Target, protein GrpE from the Terrabacteria group: MSKETEKTVNIEENIEEKNSKKSNKKNKDKSAEIIKELEDKLLRSQAELINYKKRKDEETNRSIKYANEELIEKILPTLDNFERAIALDDNDLTDELSKFLEGFKLIYTSFVKVLNDMGLKEIEALEKPFDPAYHQAVMTDKEETKEDGIVLEVYQKGYMLNDRVIRASMVKVNNI

Starting design, a 63-residue minibinder: MSSSSGLSRSERRLEFIAEGIDETLAEAEPHYIRQLRLGGNPEAEEIREMIEILRAFRRVLRS

Modelled complex:
Amino acid sequence: MSKETEKTVNIEENIEEKNSKKSNKKNKDKSAEIIKELEDKLLRSQAELINYKKRKDEETNRSIKYANEELIEKILPTLDNFERAIALDDNDLTDELSKFLEGFKLIYTSFVKVLNDMGLKEIEALEKPFDPAYHQAVMTDKEETKEDGIVLEVYQKGYMLNDRVIRASMVKVNNI
Amino acid sequence: MSSSSGLSRSERRLEFIAEGIDETLAEAEPHYIRQLRLGGNPEAEEIREMIEILRAFRRVLRS
């Protein structure tokens, strides 16, 4: 009983401990493998989410820029009309109408400031070399006192929005 | 020469400006509401300011 029982207990304890150790090591190795696999999937999912968000943010920003650009393009004819009305010097105006137009000019200045804050900029064309990226030649003339290929006159102002041409200047070009 | 055709020209010029403002507001107001509803337009405040300035113009021109 002592030696054989101790042997049996030791064998059974060793077998149980060995089986328990083997089972625990296999479960720990399997659990560690599952945890690593889940961690790798989590990292990939996080990376994919970051890339997706970045792409969606870029798409949203482009969509907003396009929508604002379309609005500004539709405003340009009204802006042309304001500038034409302000630029006319009319000596027939009454004092009351003259004061009104001075107030109108102040409001016009505020309007242009808002457009400039949105990124609108006038294309400088007069007396510059003609550049088809920024200008549209609608007429030519021969002005021999000036360089060939310069802009002689601006018929309609062109504009850029955020460094993109949204309307070319309509110009007369010197063609000697 | 306050009574010359300049008076009729001046009145026509003011009406032409007012019509242009109405056309601009007809484009800008729906755009602003759409941008508020969607969110994320960093220039929504500038669009609002433009609309308020145009409305002020219209009130003065047609008062």
């Amino acid at each position: 009983m002592s030696k054989e029982t101790e042997k049996t207990v030791n064998i059974e304890e060793n077998i149980e401990e060995k089986n328990s150790k083997k089972s625990n090591k296999k479960n720990k190795d399997k659990s560690a493998e599952i945890i690593k696999e889940l961690e790798d999937k989590l990292l990939r999912s996080q990376a994919e989410l970051i890339n997706y968000k970045k792409r969606k943010d870029e798409e949203t920003n482009r969509s907003i820029k396009y929508a604002n650009e379309e609005l500004i393009e539709k405003i340009l004819p009204t802006l042309d009309n304001f500038e034409r009305a302000i630029a006319l010097d009319d000596n027939d105006l009454t004092d009351e109408l003259s004061k009104f137009l001075e107030g109108f000019k102040l409001i016009y200045t505020s309007f242009v400031k808002v457009l400039n804050d949105m990124g609108l900029k006038e294309i400088e064309a007069l007396e510059k070399p003609f550049d088809p990226a920024y200008h549209q030649a609608v007429m030519t003339d021969k002005e021999e006192t000036k360089e060939d290929g310069i802009v002689l006159e601006v018929y309609q102002k062109g504009y850029m929005l955020n460094d993109r041409v949204i309307r070319a200047s309509m110009v007369k070009v010197n063609n000697i | 020469m306050s009574s010359s055709s300049g008076l009729s020209r001046s009145e026509r010029r003011l009406e032409f400006i007012a019509e242009g403002i109405d056309e601009t507001l007809a484009e800008a107001e729906p755009h602003y509401i759409r941008q508020l509803r969607l969110g994320g337009n960093p220039e929504a405040e500038e669009i609002r300011e433009m609309i308020e300035i145009l409305r002020a113009f219209r009130r003065v021109l047609r008062s």

The site is largely helical. Target Ile75, Phe82, Phe100, Phe104, Ile107 and Phe111 form a hydrophobic surface, with Ile64, Asn68 and Met118 toward one end. Two binder helices lie against it, and any residue numbered above 63 belongs to the target. All structures and binding effects described here are predicted by computation, not measured in a laboratory. Each step modifies the incumbent, the best design so far, and is compared with it.

## Step 1: E43K, E46K

Two charges on binder helix 2 are reversed. Both glutamates touch target Met118, and Glu43 also hydrogen-bonds to Asn68. The modelled interface deteriorates sharply, and the variant cannot be placed reliably on the target. The added positive charge may be poorly tolerated here, although the contacts do not show why.

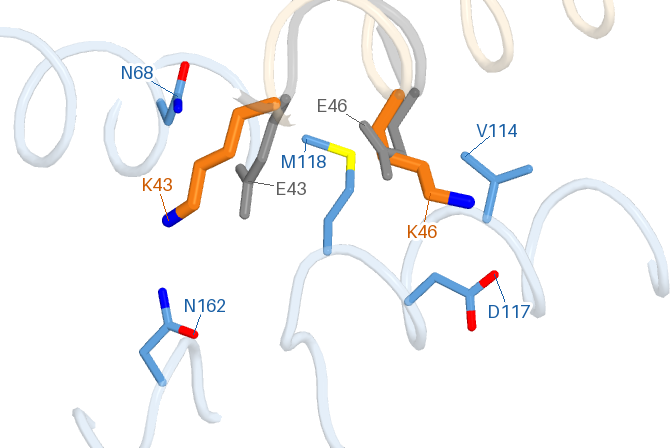
E43K and E46K near target Asn68, Asp117 and Met118, with old side chains gray, new ones orange and target residues blue. In every panel, a dashed line is a polar contact in that particular model; the text counts only contacts that most of the models share.

## Step 2: T24L, G40A, F57M

Binder Thr24 touches target Ile75 and hydrogen-bonds to Thr78, loop residue Gly40 grazes Ile64, and Phe57 lies against Phe104, Ile107 and Tyr108. Replacing all three leaves the modelled interface essentially unchanged, so the starting design stays. Leu24 and Met57 both reach target Phe82, and Ala40 meets Ile64. Lost hydrogen bonds to Thr78 and Asn68 may offset this extra packing.

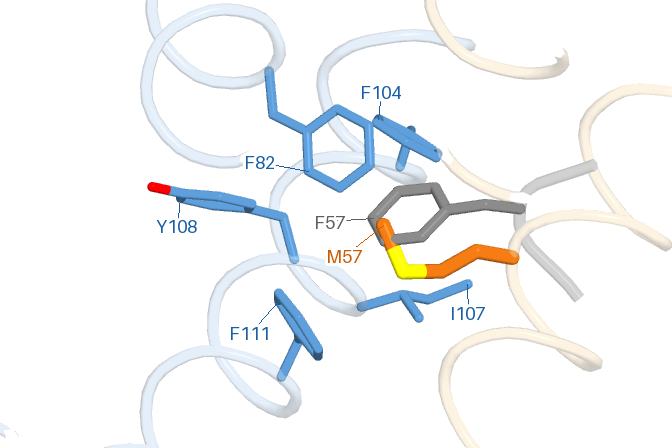
F57M among target Phe82, Phe104, Ile107, Tyr108 and Phe111.

## Step 3: E46D, I47E, I53V

On binder helix 2, Glu46 and Ile47 contact target Met118, while Ile53 rests on Ser110 and Phe111. The variant is expected to be a much weaker binder. No dependable bound structure emerges. A carboxylate at position 47 would be costly to bury, and the shorter valine may loosen packing, but these effects cannot be separated.

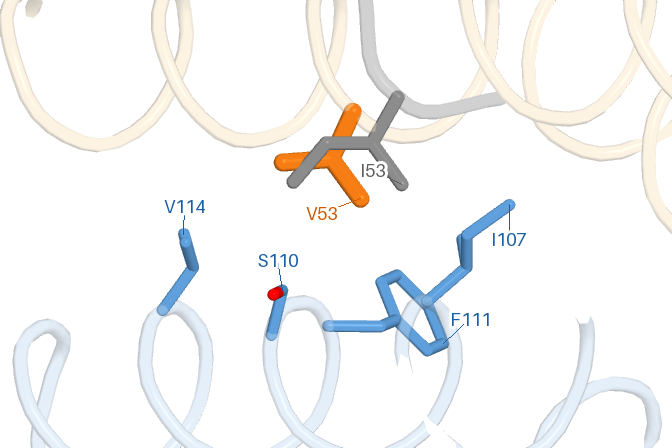
I53V beside target Ile107, Ser110, Phe111 and Val114.

## Step 4: G40F, E46L

Hydrophobic residues replace binder Gly40, which skims target Ile64, and Glu46, which touches Met118. The modelled interface deteriorates. Leu46 contacts Asp117 and Met118, but Phe40 finds no lasting partner, and the hydrogen bond from binder Asn41 to Asn68 gives way to one from binder Gln35. The phenylalanine may restrict the loop without adding useful packing.

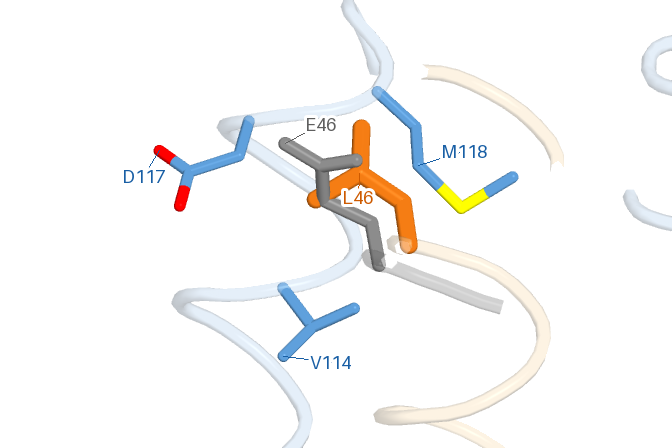
E46L near target Val114, Asp117 and Met118.

## Step 5: S2P, N41E

Binder Ser2, near the N-terminus, only brushes target Asp92, whereas Asn41 on helix 2 touches Ile64 and hydrogen-bonds to Asn68. Predicted binding is about the same, and the incumbent is retained. Neither new residue holds a target contact, but binder Gln35 now engages Ile64 and binder Ala28 meets Leu71, which may compensate.

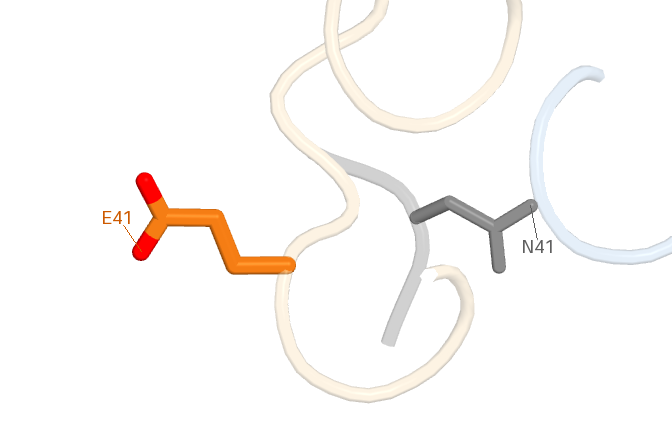
N41E, with the old binder superimposed on the new pose and no target residue close enough to draw.

## Step 6: L14F, N41S, I53Q

The binder residues replaced are Leu14, against target Phe100; Asn41, at Ile64 and Asn68; and Ile53, against Ser110 and Phe111. A far weaker binder is expected, and its placement is uncertain. A polar glutamine facing Phe111 is a plausible cause, although the other substitutions may contribute.

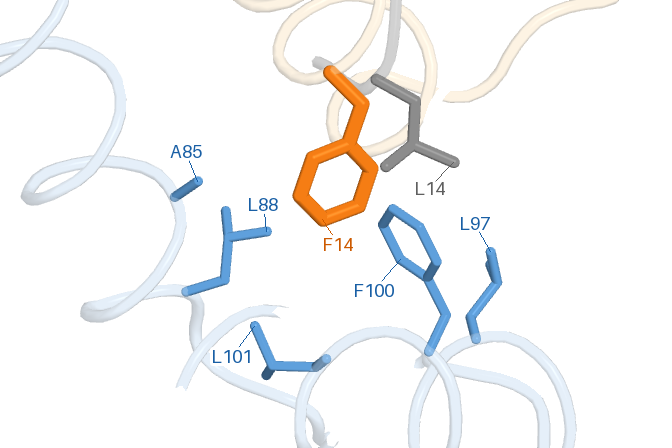
L14F near target Leu97, Phe100 and Leu101.

## Step 7: H31A, F57M

On binder helix 1, His31 touches target Ala67 and Leu71 and hydrogen-bonds to Asn68. On helix 2, Phe57 contacts Phe104, Ile107 and Tyr108. The modelled interface improves, and both substitutions enter the incumbent.

Met57 keeps the phenylalanine's partners and adds Phe82 and Phe111, perhaps because a flexible chain fits more readily between aromatic rings. Ala31 retains Leu71, while binder Gln35 hydrogen-bonds to Asn68 and the Ile64 backbone, taking over at Asn68 from binder Asn41 and Glu43. F57M gives no net gain in the step 2 combination, so neither substitution can be credited alone.

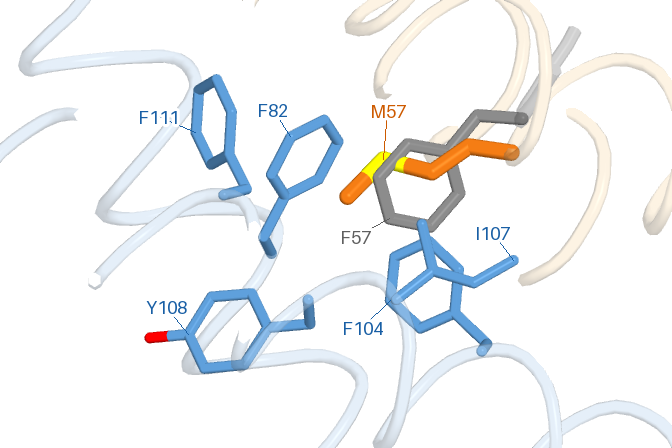
F57M with target Phe82, Phe104, Ile107, Tyr108 and Phe111.

## Step 8: S10I, Q35F

Binder Ser10 makes marginal contact with target Leu97, and Gln35, further along helix 1, bridges Ile64 and Asn68. With both made hydrophobic, the modelled interface deteriorates severely, leaving no credible binding arrangement. Phenylalanine cannot reproduce the glutamine's hydrogen bonds, which may explain much of the loss.

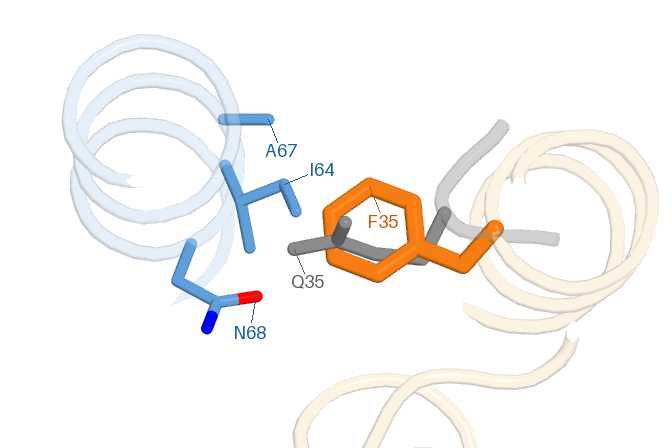
Q35F beside target Ile64, Ala67 and Asn68.

## Step 9: L14R, T24L

Binder Leu14 rests on target Phe100, and Thr24 touches Ile75 while hydrogen-bonding to Thr78. The variant is expected to bind about as well as the incumbent and is not adopted. Arg14 still contacts Phe100, probably through its aliphatic stem. Leu24 exchanges the Thr78 hydrogen bond for packing, apparently an even trade.

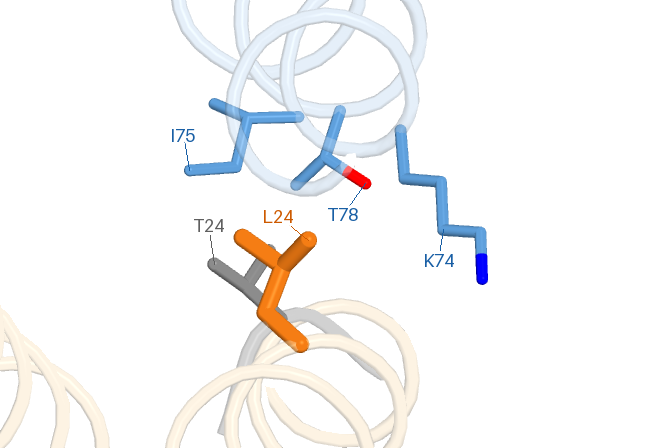
T24L near target Lys74, Ile75 and Thr78.

## Step 10: L14R, G20L, G40A

Binder Leu14, against target Phe100, is replaced along with Gly20, which lightly touches Thr78 and Phe82, and Gly40, which grazes Ile64. The result is expected to be a much weaker binder. Arg14 keeps Phe100, Leu20 meets Asn81 and Ala40 meets Ile64, but binder Arg13, Met50 and Val60 lose Ala85, Met118 and Phe100, respectively. These scattered losses suggest a shift in how the binder sits, without identifying the cause.

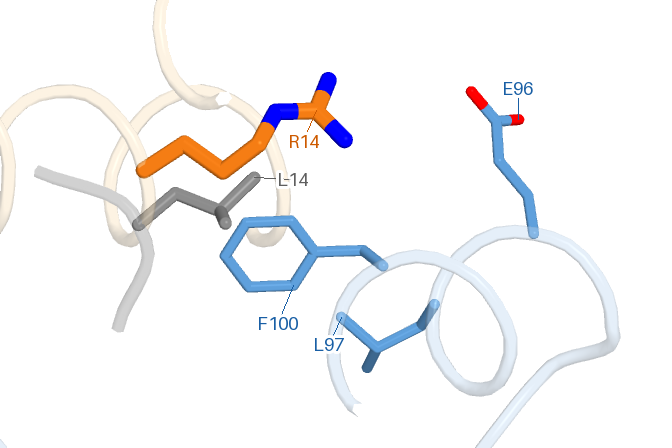
L14R beside target Glu96, Leu97 and Phe100.

## Step 11: R13P, L38P

Prolines enter binder helix 1 at Arg13, which contacts target Ala85, Leu88 and Leu101, and at Leu38, which contacts target Ser63 and Ile64. The modelled interface deteriorates greatly, and no trustworthy complex is obtained. Proline lacks the amide hydrogen needed for helical hydrogen bonding, so distortion of the helix is likely.

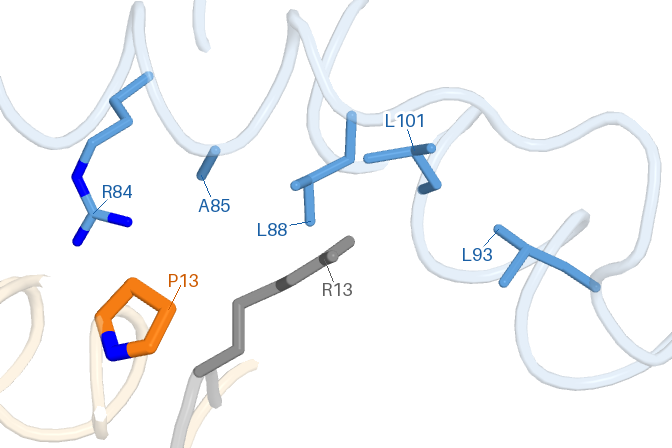
R13P near target Ala85, Leu88 and Leu101.

## Step 12: R9P, I21A, A28V

In binder helix 1, Arg9 has no stable target partner, Ile21 lies against target Phe82, and Ala28 just reaches Leu71. Much weaker binding is predicted. Pro9 contacts Asp92 and Val28 contacts Leu71 and Lys74, but Ala21 scarcely reaches Phe82, and binder Glu27 and Ala31 lose packing. A cavity beside Phe82 may outweigh the peripheral gains, and the proline may also strain the helix.

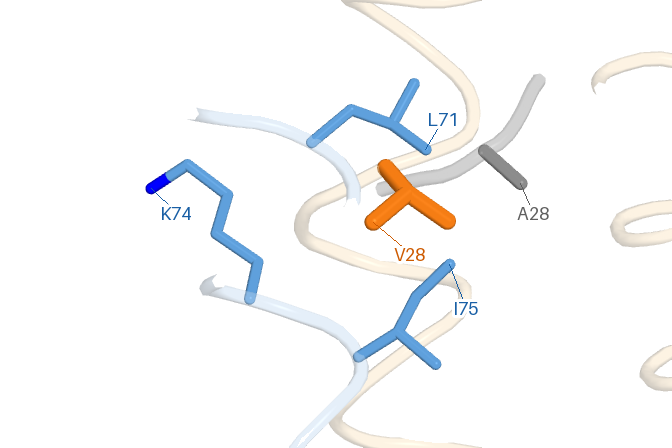
A28V beside target Leu71, Lys74 and Ile75.

## Step 13: G20L, E46Q, V60Y

Binder Gly20 skims target Thr78 and Phe82, Glu46 touches Met118, and Val60, near the end of helix 2, touches Phe100. This variant is expected to be a stronger binder and becomes the incumbent.

Leu20 packs against Thr78, Asn81 and Phe82, whereas in step 10 it reaches only Asn81. Gln46 keeps Met118 and hydrogen-bonds to the Asp117 backbone, with no negative charge to oppose that acidic residue. Tyr60 spreads across Phe100, Gly103, Phe104 and Ile107 and hydrogen-bonds to the Phe100 backbone. Fuller hydrophobic coverage and the backbone bonds probably both help, although no substitution is isolated.

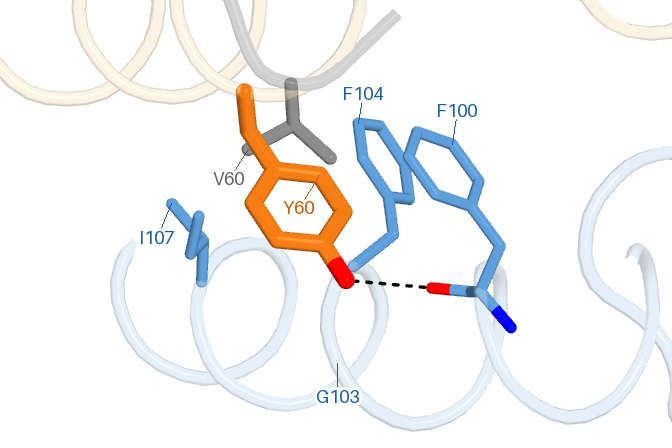
V60Y with target Phe100, Gly103, Phe104 and Ile107.

## Step 14: L14R, I17Y

Binder Leu14 contacts target Leu97 and Phe100, and Ile17, a helical turn away, contacts Ala85 and Phe104. The modelled interface is neither better nor worse, and the incumbent stands. Arg14 retains only Phe100, while Tyr17 lies against Asn81, Phe82 and Ala85. Binder Phe16 loses Asn81 and Ala85, so the tyrosine appears mainly to redistribute packing.

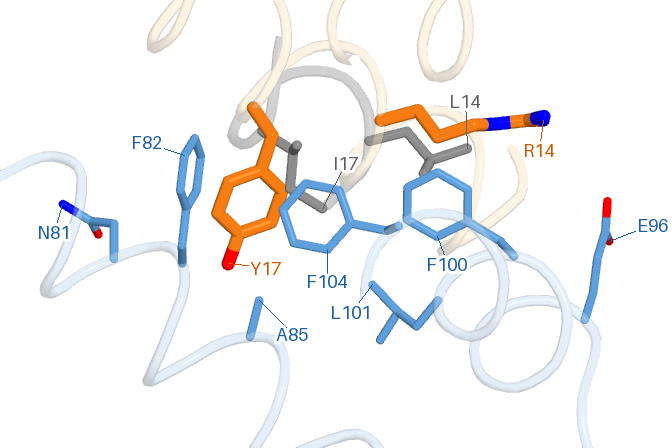
L14R and I17Y near target Asn81, Phe82, Ala85, Phe100 and Phe104.

## Step 15: T24H, Q35L

Binder Thr24 now sits against target Ile75 and Phe111, while Gln35 hydrogen-bonds to Asn68 and the Ile64 backbone. Substituting both makes the modelled interface deteriorate steeply, and the bound position is unresolved. As in step 8, the amide at position 35 is removed, a likely cost. Histidine may also be too bulky and polar for its surroundings.

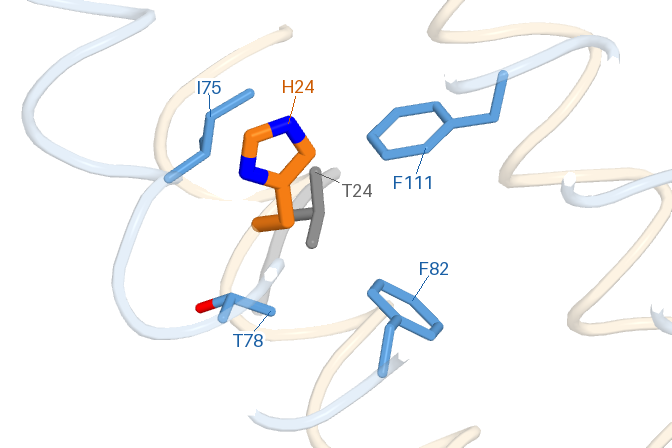
T24H, superimposed on the earlier design's pose, with target Ile75, Thr78, Phe82 and Phe111.

## Step 16: F16L, M57V, L61V

Three binder side chains shrink: Phe16, against target Asn81 and Ala85; Met57, among Phe82, Phe104, Ile107 and Tyr108; and Leu61, against Phe100 and Phe104. The variant is expected to be a far weaker binder. Leu16 holds no consistent contact, Val57 keeps only Phe104 and Ile107, and Val61 hardly reaches Phe100. Shorter reach probably leaves the aromatic surface underpacked, and valine's low helix propensity may add to the cost.

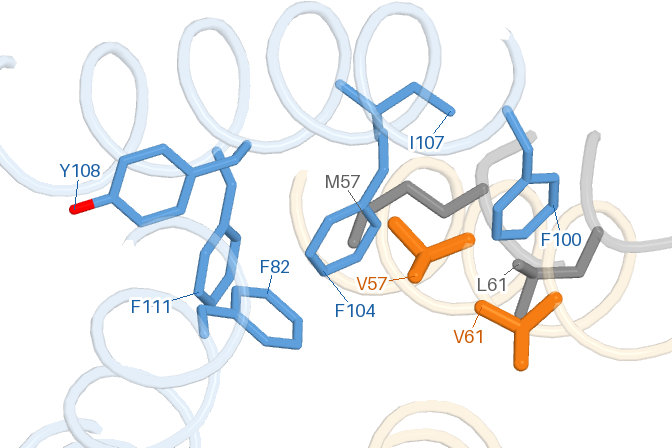
M57V and L61V near target Phe82, Phe100, Phe104, Ile107 and Tyr108.

## The resulting design and the target's preferences

The best design carries H31A and F57M from step 7 and G20L, E46Q and V60Y from step 13. It is expected to be a much stronger binder than the starting design, and its interface is predicted with confidence.

Final sequence: MSSSSGLSRSERRLEFIAELIDETLAEAEPAYIRQLRLGGNPEAEQIREMIEILRAMRRYLRS

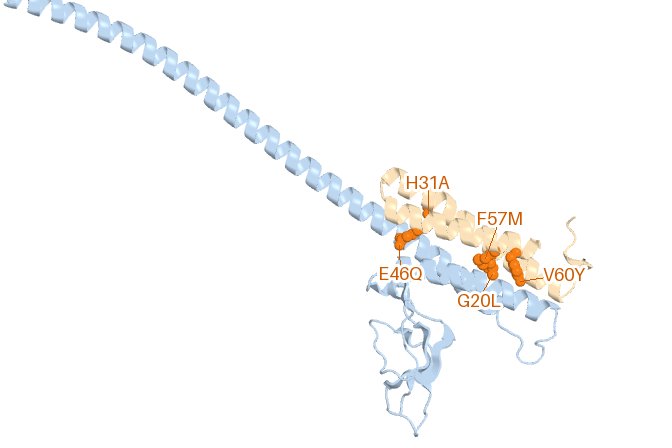
The final complex, with the target pale blue, the binder pale orange and side chains that differ from the start as orange spheres.

The predictions favor broad hydrophobic coverage of target Phe82, Phe100, Phe104 and Phe111. Binder Ile17, Leu20 and Ile21 supply it from helix 1, and Met50, Ile53, Leu54, Met57, Tyr60 and Leu61 from helix 2. The favored combination has a long, flexible side chain at binder position 57, a hydrogen-bonding aromatic at 60 and a small residue at 31. Polar binder residues secure the margins: Gln35 at Ile64 and Asn68, Gln46 at the Asp117 backbone, and Glu27 in a salt bridge with Lys74. Arginine at binder position 14, tyrosine at 17 and leucine at 24 can be tolerated, without evident gain.

Because substitutions come in groups, the liabilities are inferences. The predictions disfavor designs with prolines in helix 1, shortened side chains at 21, 57 and 61, polar or smaller residues at 47 and 53, paired lysines at 43 and 46, or a hydrophobic replacement for Gln35.